# Nanobody substitutions against a Pseudobdellovibrionaceae SCO family protein

Target, an SCO family protein: MCQGHEWRFQMKYLFLLTMILGHVTFAHDKHTDSLKAGTPLGGTSILQLDSSWKNQKGESVKLTDLRGKNRFVVMLYTRCDTACPLIVEDLKGIATEIDSKNADKVEVSIFSLDSLRESPASLLAFSKKRKLPSQWGLLTSDSDAVAELAAALGVRYKRLQNGDFIHSNVIYFLNKNGEVVAQKEGLKTPRTEFLKQVRKNL

Starting nanobody, numbered sequentially along the chain: QVQLQESGGGLVQAGGSLRLSCAASAALSDSYFMGWYRQAPGKERAAAAAAFGDGGGVAADSVKGRFTISRDNAKNTVYLQMNSLKPEDTAVYYCAAFGEGGVNPSYWGQGTQVTVSS

The predicted pose of the binder on its target:
Amino acid sequence: MCQGHEWRFQMKYLFLLTMILGHVTFAHDKHTDSLKAGTPLGGTSILQLDSSWKNQKGESVKLTDLRGKNRFVVMLYTRCDTACPLIVEDLKGIATEIDSKNADKVEVSIFSLDSLRESPASLLAFSKKRKLPSQWGLLTSDSDAVAELAAALGVRYKRLQNGDFIHSNVIYFLNKNGEVVAQKEGLKTPRTEFLKQVRKNL
Amino acid sequence: QVQLQESGGGLVQAGGSLRLSCAASAALSDSYFMGWYRQAPGKERAAAAAAFGDGGGVAADSVKGRFTISRDNAKNTVYLQMNSLKPEDTAVYYCAAFGEGGVNPSYWGQGTQVTVSS
């Protein structure tokens, strides 16, 4: 037997196959029109992530820059013409209702899933098209940053061959330390219970 | 498998009203939400309104204040009340149903034409 070397070699290949299978968990599920959100990673703050993002003004933003404000967070992409326009309208209504009754403004950050095509310019165009408040942050980054943030929030997603996505549809509310403390899953979930949880954490 | 059937489209003069209906062939559970989309000639399909499972809803800015969505769970039907219609509201109107957490519809209706004359 080439005998000791082949055993160590096979153990290395088994370890590599395990890592490859770990990446396969992001494989496309073309039979699913939607993905249910997972649980946020143990209440982990997104402020623990090192990633840098660019906003619609072309400015660099680190996730740690988001500290100190309560925040609604959504992951979507600007080319989504199905649910995302309605999610944005729901988000506008939610943000307005909270701001009208709260001395401290709650910020809004929209993170794009579309790392390959999104740019500061496309985010700005989306903001104008949807008539978003100018103080809302719209952010893009590379595919690793997107995957890391999605995992921390519990967002599942997959890019389709036509460039569209299937992804979880959740509005997250984060406290001043970047921790998820409430979430609203999709348009089907009433605002009432979500807003109750948001108010408990203002 | 659910089938969605729209009705209530037609020709109407500007300023008029129409009520669209979308009947589902089976009861849609609280896990689904229903939306109305429209496609004007030469345009991409755009969202107009959505109904929550509890009877609430949201409307896009372009139709806010003019269009109202409602739901009758006993009849498995959602309605789109369209008031103060404008020529730019001319489109094929589609009903869609979304599964839990979905951003892409699981079911589409076949569409109903709405034409608003000046």
């Amino acid at each position: 037997m080439c005998q000791g070397h082949e055993w160590r070699f096979q153990m290395k290949y088994l370890f590599l196959l395990t890592m490859i299978l770990g990446h396969v968990t992001f494989a496309h599920d073309k039979h699913t029109d939607s993905l249910k959100a997972g649980t946020p990673l143990g209440g982990t703050s997104i402020l623990q992530l090192d990633s840098s993002w660019k906003n619609q003004k072309g400015e660099s933003v680190k996730l740690t820059d988001l500290r100190g404000k309560n925040r609604f967070v959504v992951m979507l992409y600007t080319r989504c013409d199905t649910a995302c326009p309605l999610i944005v309208e729901d988000l506008k209504g939610i943000a307005t209702e909270i701001d009208s009754k709260n001395a401290d403004k709650v910020e809004v950050s929209i993170f794009s899933l579309d790392s390959l095509r999104e740019s500061p310019a496309s985010l700005l165009a989306f903001s104008k098209k949807r008539k978003l408040p100018s103080q809302w942050g719209l952010l893009t980054s590379d595919s690793d940053a997107v995957a890391e943030l999605a995992a921390a929030l519990g967002v599942r997603y997959k890019r389709l061959q036509n460039g569209d996505f299937i992804h979880s549809n959740v509005i997250y509310f984060l406290n001043k330390n970047g921790e998820v403390v409430a979430q609203k899953e999709g348009l089907k979930t009433p605002r009432t219970e979500f807003l109750k949880q948001v108010r408990k954490n203002l | 498998q659910v089938q969605l059937q729209e009705s209530g489209g037609g020709l109407v003069q500007a300023g008029g009203s129409l009520r669209l209906s979308c009947a589902a062939s089976a009861a849609l559970s609280d896990s689904y939400f229903m939306g109305w989309y429209r496609q004007a000639p030469g345009k991409e399909r755009a969202a107009a309104a959505a109904a929550f499972g509890d009877g609430g809803g949201v409307a896009a800015d372009s139709v806010k204040g003019r269009f109202t969505i409602s739901r009758d769970n006993a009849k498995n039907t959602v309605y789109l009340q369209m008031n103060s219609l404008k020529p730019e509201d001319t489109a094929v109107y589609y009903c869609a149903a979304f599964g839990e957490g979905g951003v892409n519809p699981s079911y589409w209706g076949q569409g109903t034409q709405v034409t608003v004359s000046s």

All structures and binding changes here are computed predictions, not experimental observations.

1. What happens with D to R at position 54 and N to R at position 104 of the starting template? D54 in CDR2 rests against target P190, and N104 in CDR3 grazes target T82. The pair is expected to hurt greatly, so the template stays. No reliable pose emerges to show which arginine is responsible.

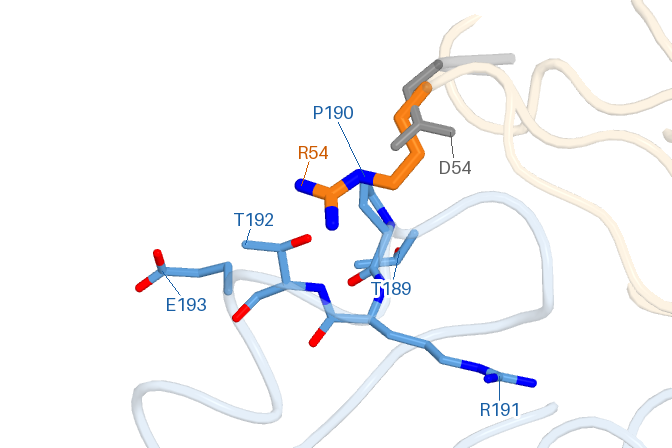
D to R at position 54, overlaid on the earlier pose near target P190 and R191, with old side chains gray, new ones orange and target residues blue. In every panel, a dashed line is a polar contact in that particular model; only those that persist from model to model count as bonds in the text.

2. How does V to S at position 103 fare? V103 lies against target H167, and its backbone hydrogen-bonds to target T82 and A83. The modelled interface improves, making this the template. Serine keeps the T82 and H167 contacts and bonds to the backbone of target F165, suggesting that a small hydroxyl suits this polar spot.

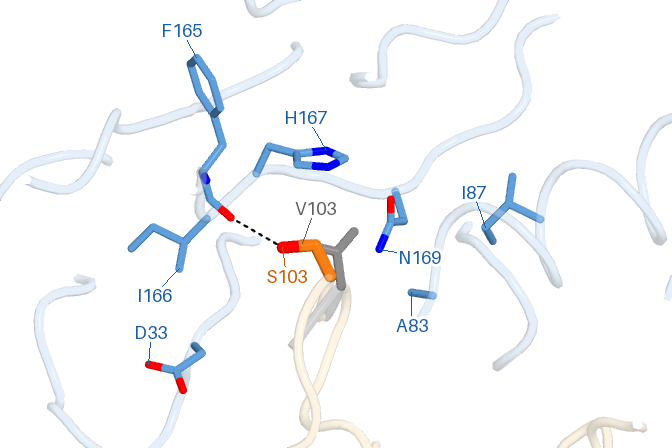
V to S at position 103, with target A83, F165 and H167.

3. What about G to L at position 99 with G to A at position 101? G99 grazes target S34, while G101 hydrogen-bonds through its backbone to target N169. Together they are expected to help, and both join the template. L99 only brushes the target, but A101 packs against target S34 and L35, and binder E44 gains a salt bridge to target K129. Added packing may contribute, though neither substitution is tested alone.

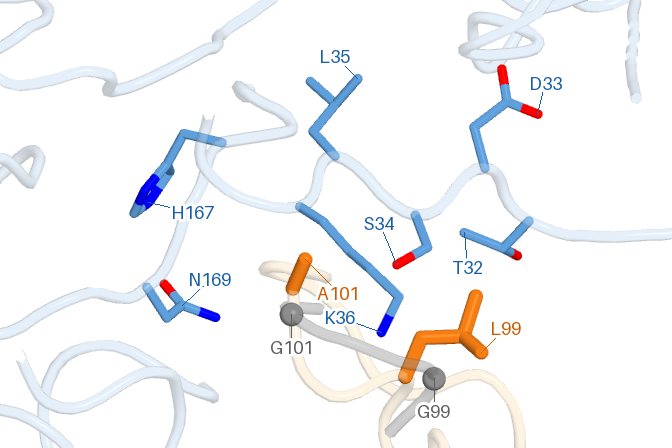
G to L at position 99 and G to A at position 101, with target D33, S34, L35 and N169.

4. What follows from L to K at position 99 and E to Q at position 100? L99 brushes target D33 and S34; E100 touches target K188 and bonds through its backbone to target N169. The modelled interface deteriorates sharply, leaving no dependable pose. The shift toward positive charge may be unfavorable near target lysines.

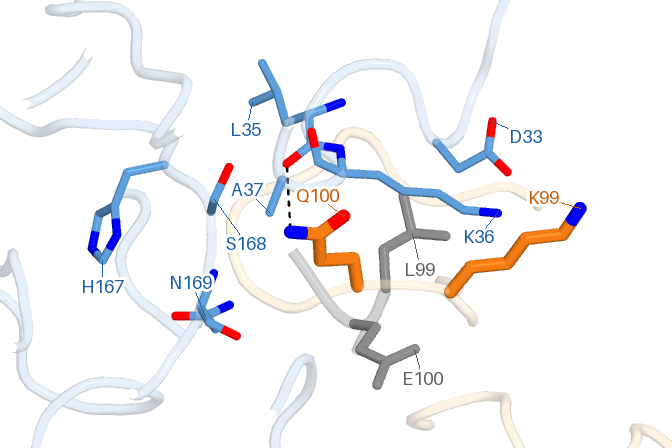
L to K at position 99 and E to Q at position 100, with target D33, K36 and N169.

5. What is the effect of D to W at position 54 and A to F at position 101? D54 contacts target P190, and A101 sits against target S34 and L35. This step is expected to hurt badly. The binder cannot be placed with confidence, so crowding by either ring is only a possibility.

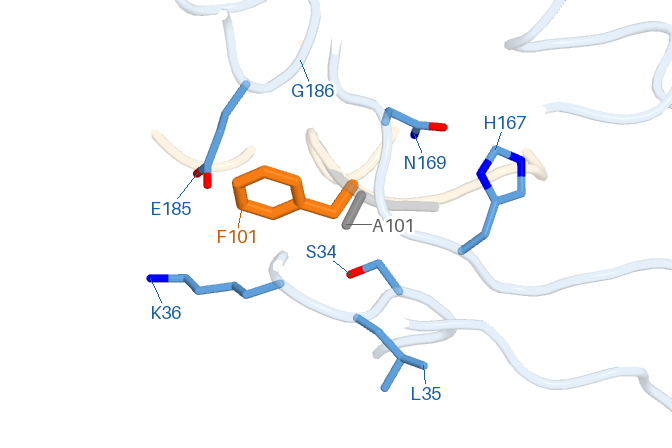
A to F at position 101, with target S34, L35 and N169.

6. How do F to V at position 52 and A to V at position 101 compare with the template? F52 in CDR2 covers target D90, L187 and P190, while A101 meets target S34 and L35. The modelled interface deteriorates severely, with no trustworthy pose. Valine may be too short at 52, too bulky at 101, or both.

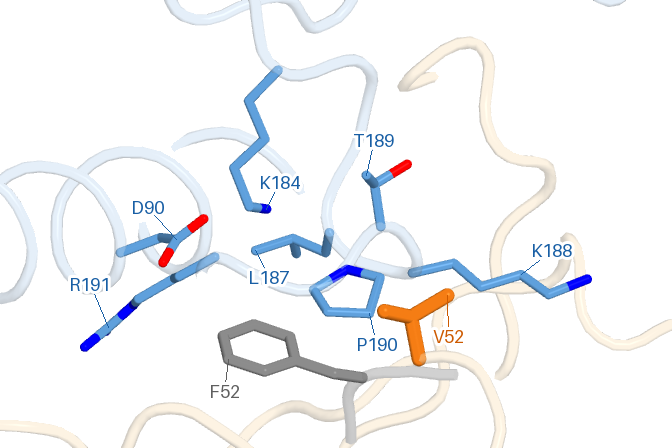
F to V at position 52, overlaid on the earlier pose near target D90, L187 and P190.

7. What comes of Y to P at position 32 and G to Y at position 102? Y32 in CDR1 grazes target K188, and the G102 backbone bonds to target N169. They are expected to hurt. Y102 keeps that bond and reaches target I166, but P32 has no lasting contact, and binder E100 and A101 lose packing. Those losses may outweigh the gain.

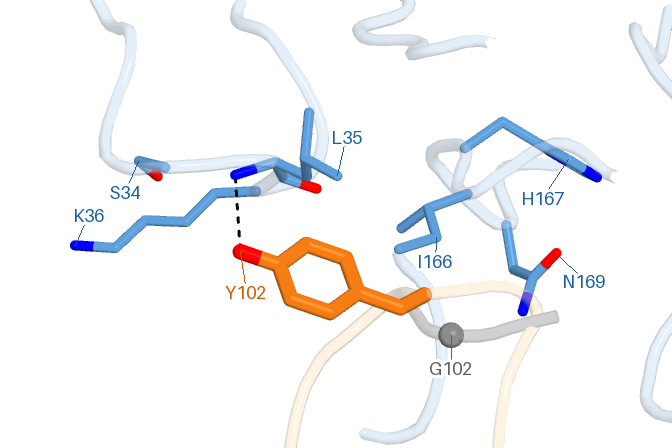
G to Y at position 102, with target I166, H167 and N169.

8. What do G to Y at position 53 and F to V at position 98 do? G53 shares a backbone hydrogen bond with target K188, and F98 lies on target T82 and A83. The modelled interface deteriorates greatly, and no convincing pose remains. Tyrosine might disturb the close backbone approach, while valine offers less packing surface.

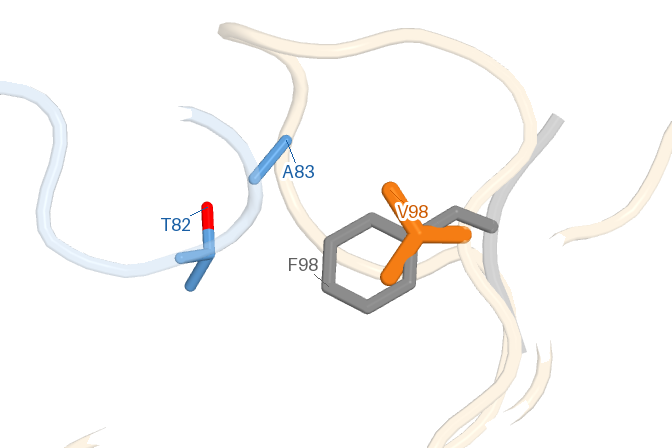
F to V at position 98, overlaid on the earlier pose near target T82 and A83.

9. Does P to A at position 105 matter? P105 in CDR3 packs against target T82. The substitution is expected to hurt. Alanine only skims T82, the pose shifts, and binder F52 leaves target D90 and P190. Proline's rigid ring probably helps seat the loop, with consequences across the interface.

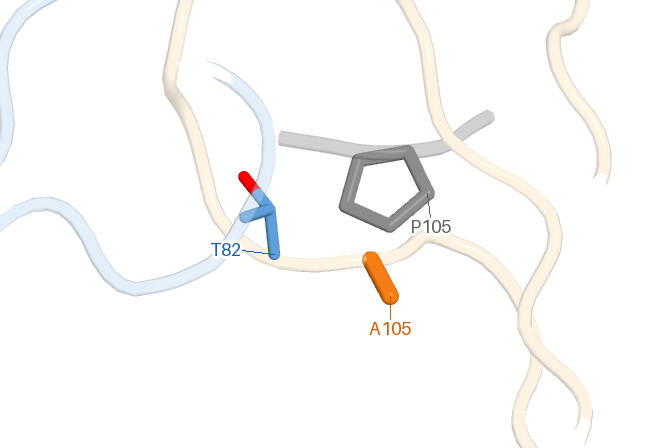
P to A at position 105, with target T82.

10. What results from V to Q at position 58 and L to F at position 99? V58 leans on target E89 and D90 in a helix, and L99 lightly touches target D33 and S34. The modelled interface deteriorates steeply. Both replacements are larger, but without a credible pose the cause is unresolved.

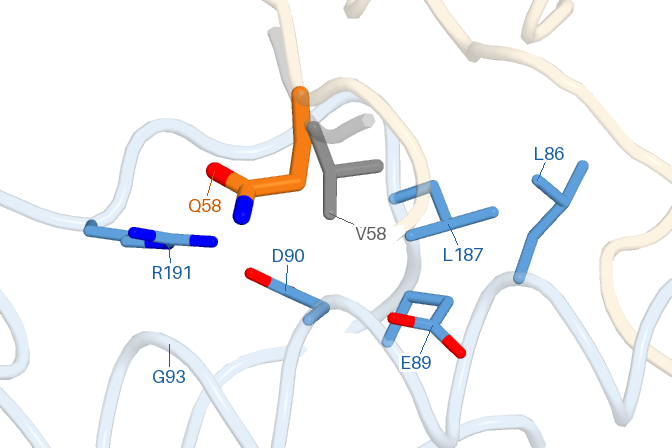
V to Q at position 58, overlaid on the earlier pose near target L86, E89 and D90.

11. How does CDR1 respond to D to R at position 30 and Y to I at position 32? The D30 backbone bonds to target K188, which Y32 just reaches. The combination is expected to hurt severely. I32 packs on K188, but R30 has no stable contact and binder G53 loses its K188 bond. Turning an acid into a base near this lysine may be unfavorable.

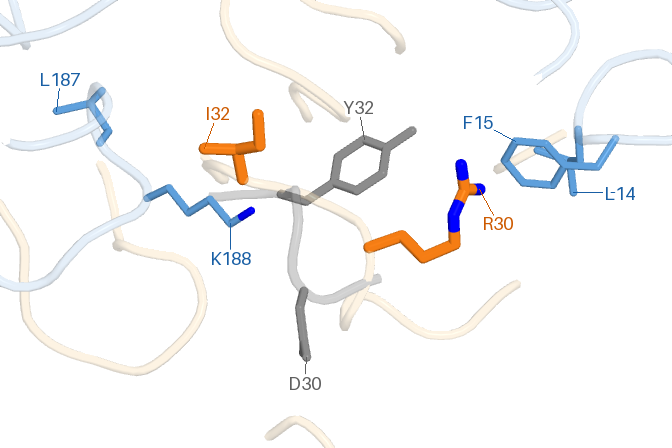
D to R at position 30 and Y to I at position 32, with target L187 and K188.

12. What about Y to Q at position 32 with A to Y at position 59? Y32 and A59 make only glancing contact, with target K188 and E89 respectively. The modelled interface deteriorates drastically, yielding no reliable pose. Such light contacts do not explain the result.

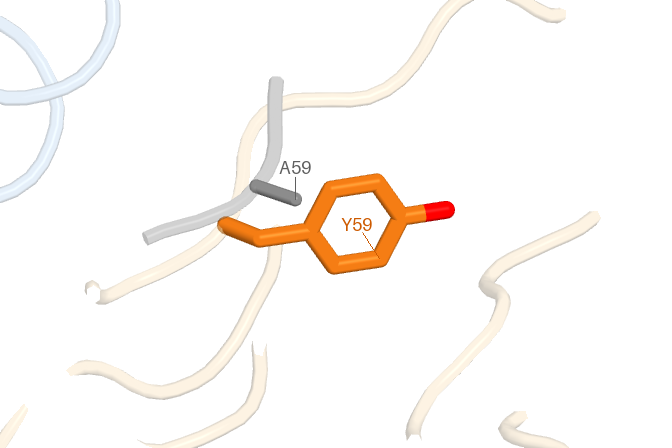
A to Y at position 59, with no target residue near enough to draw.

13. What happens with S to Y at position 31 and F to Y at position 52? S31 grazes target K188, and F52 packs against target D90, L187 and P190. The modelled interface improves greatly, and this becomes the template. Y52 retains those contacts, hydrogen-bonds to D90 and also meets target K188 and T189. Binder D54 gains a backbone bond to K188, which Y31 only brushes. The hydroxyl at 52 is a plausible cause, although the pair is never separated.

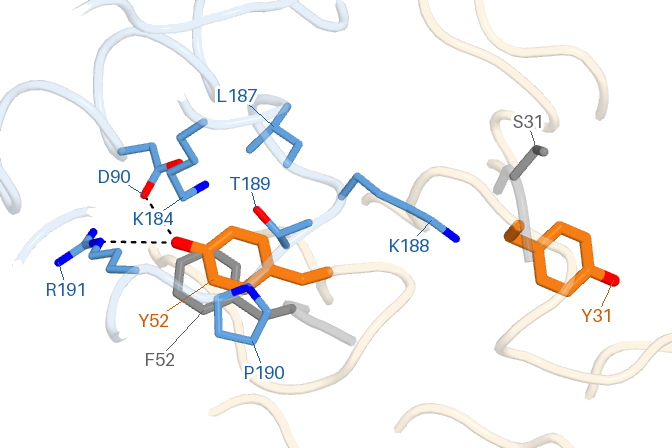
S to Y at position 31 and F to Y at position 52, with target D90, L187, K188 and P190.

14. How do G to V at position 56 and N to R at position 104 fare? G56 has no lasting target contact, while N104 now hydrogen-bonds to target D164. They are expected to hurt greatly. V56 gains no contact, R104 merely skims D164 and nearby residues, and binder D54 loses its salt bridge and backbone bond to target K188. Valine may distort CDR2, though arginine at 104 also featured in the setback of step 1.

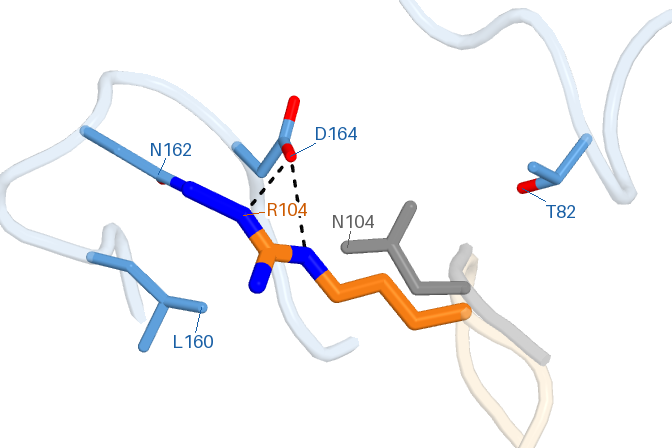
N to R at position 104, with target T82, L160, N162 and D164.

15. What does F to I at position 33 do alone? F33 spans target A83 and L187. The modelled interface deteriorates sharply. Isoleucine reaches only L187, and binder Y32 and D54 lose contacts with target K188. Hydrophobicity alone seems insufficient; the broad ring probably supports the neighboring loops.

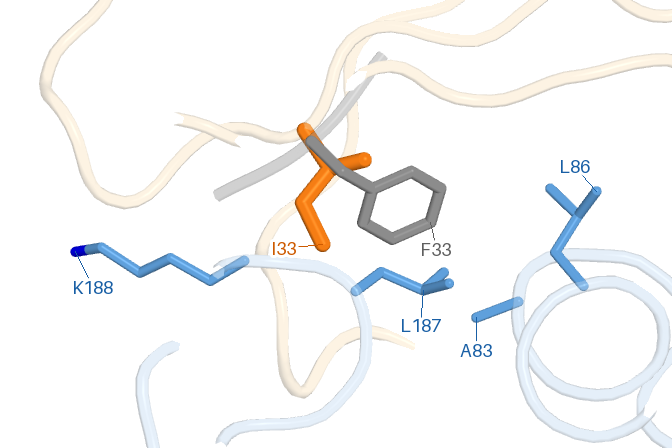
F to I at position 33, with target A83, L86, L187 and K188.

16. What follows from S to N at position 29 and D to F at position 54? S29 brushes target K188; D54 holds it by a salt bridge and backbone bond and touches target T189. The step is expected to hurt badly, and the pose becomes uncertain. Phenylalanine cannot form the salt bridge, a plausible cost, although N29 may contribute.

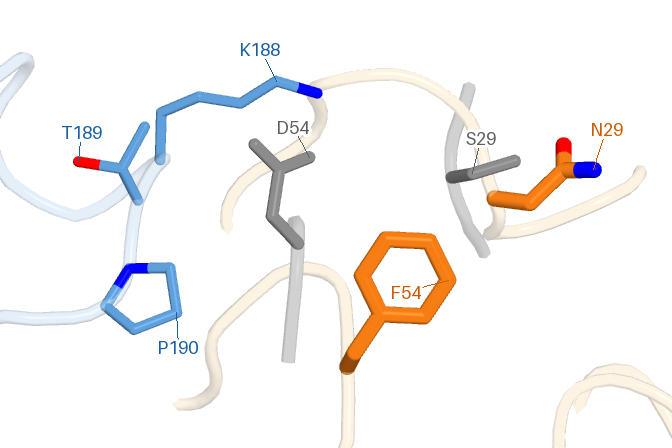
S to N at position 29 and D to F at position 54, overlaid on the earlier pose near target K188, T189 and P190.

17. What is the effect of Y to D at position 32 and G to S at position 55? Y32 bonds to target E185 and packs on target K188, while G55 grazes target P190. The modelled interface deteriorates severely. Neither replacement keeps a stable contact, and binder D54 releases K188. Losing the ring or the glycine's flexibility could unsettle this region.

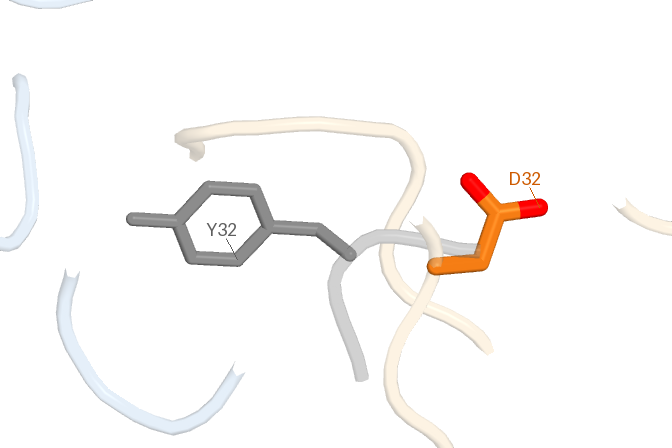
Y to D at position 32, with the old binder overlaid on the new pose and no target residue near enough to draw.

The best design is the template from step 13, carrying Y31, Y52, L99, A101 and S103. It is predicted to bind far better than the starting nanobody, with a confidently modelled interface.

Its sequence: QVQLQESGGGLVQAGGSLRLSCAASAALSDYYFMGWYRQAPGKERAAAAAAYGDGGGVAADSVKGRFTISRDNAKNTVYLQMNSLKPEDTAVYYCAAFLEAGSNPSYWGQGTQVTVSS

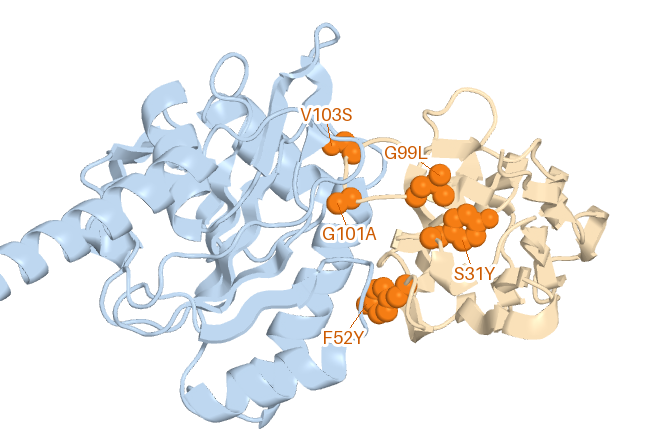
The whole final complex, with the target pale blue, the binder pale orange and side chains differing from the start as orange spheres.

The predictions favor a binder that grips the target's L187–P190 loop and the surface from T82 to D90. Binder F33 supplies a broad ring across target A83 and L187, and Y52 combines aromatic packing with a hydroxyl for target D90. Binder Y32, G53 and acidic D54 gather around target K188. Framework Y37, A47 and CDR2 A50 cover target L86, while framework E44 and D61 pair with target K129 and K92.

In CDR3, the predictions favor a small hydroxyl at 103 near target H167 and F165, and proline at 105 against target T82. The best design also keeps F98 against target A83, a small residue at 101 and N104 bonded to target D164.

The clearest things to avoid are isoleucine at 33 and alanine at 105, each tested alone. Evidence from paired substitutions is weaker, but argues against replacing Y32 or D54, enlarging A101 or the CDR2 glycines, and placing arginine at 104.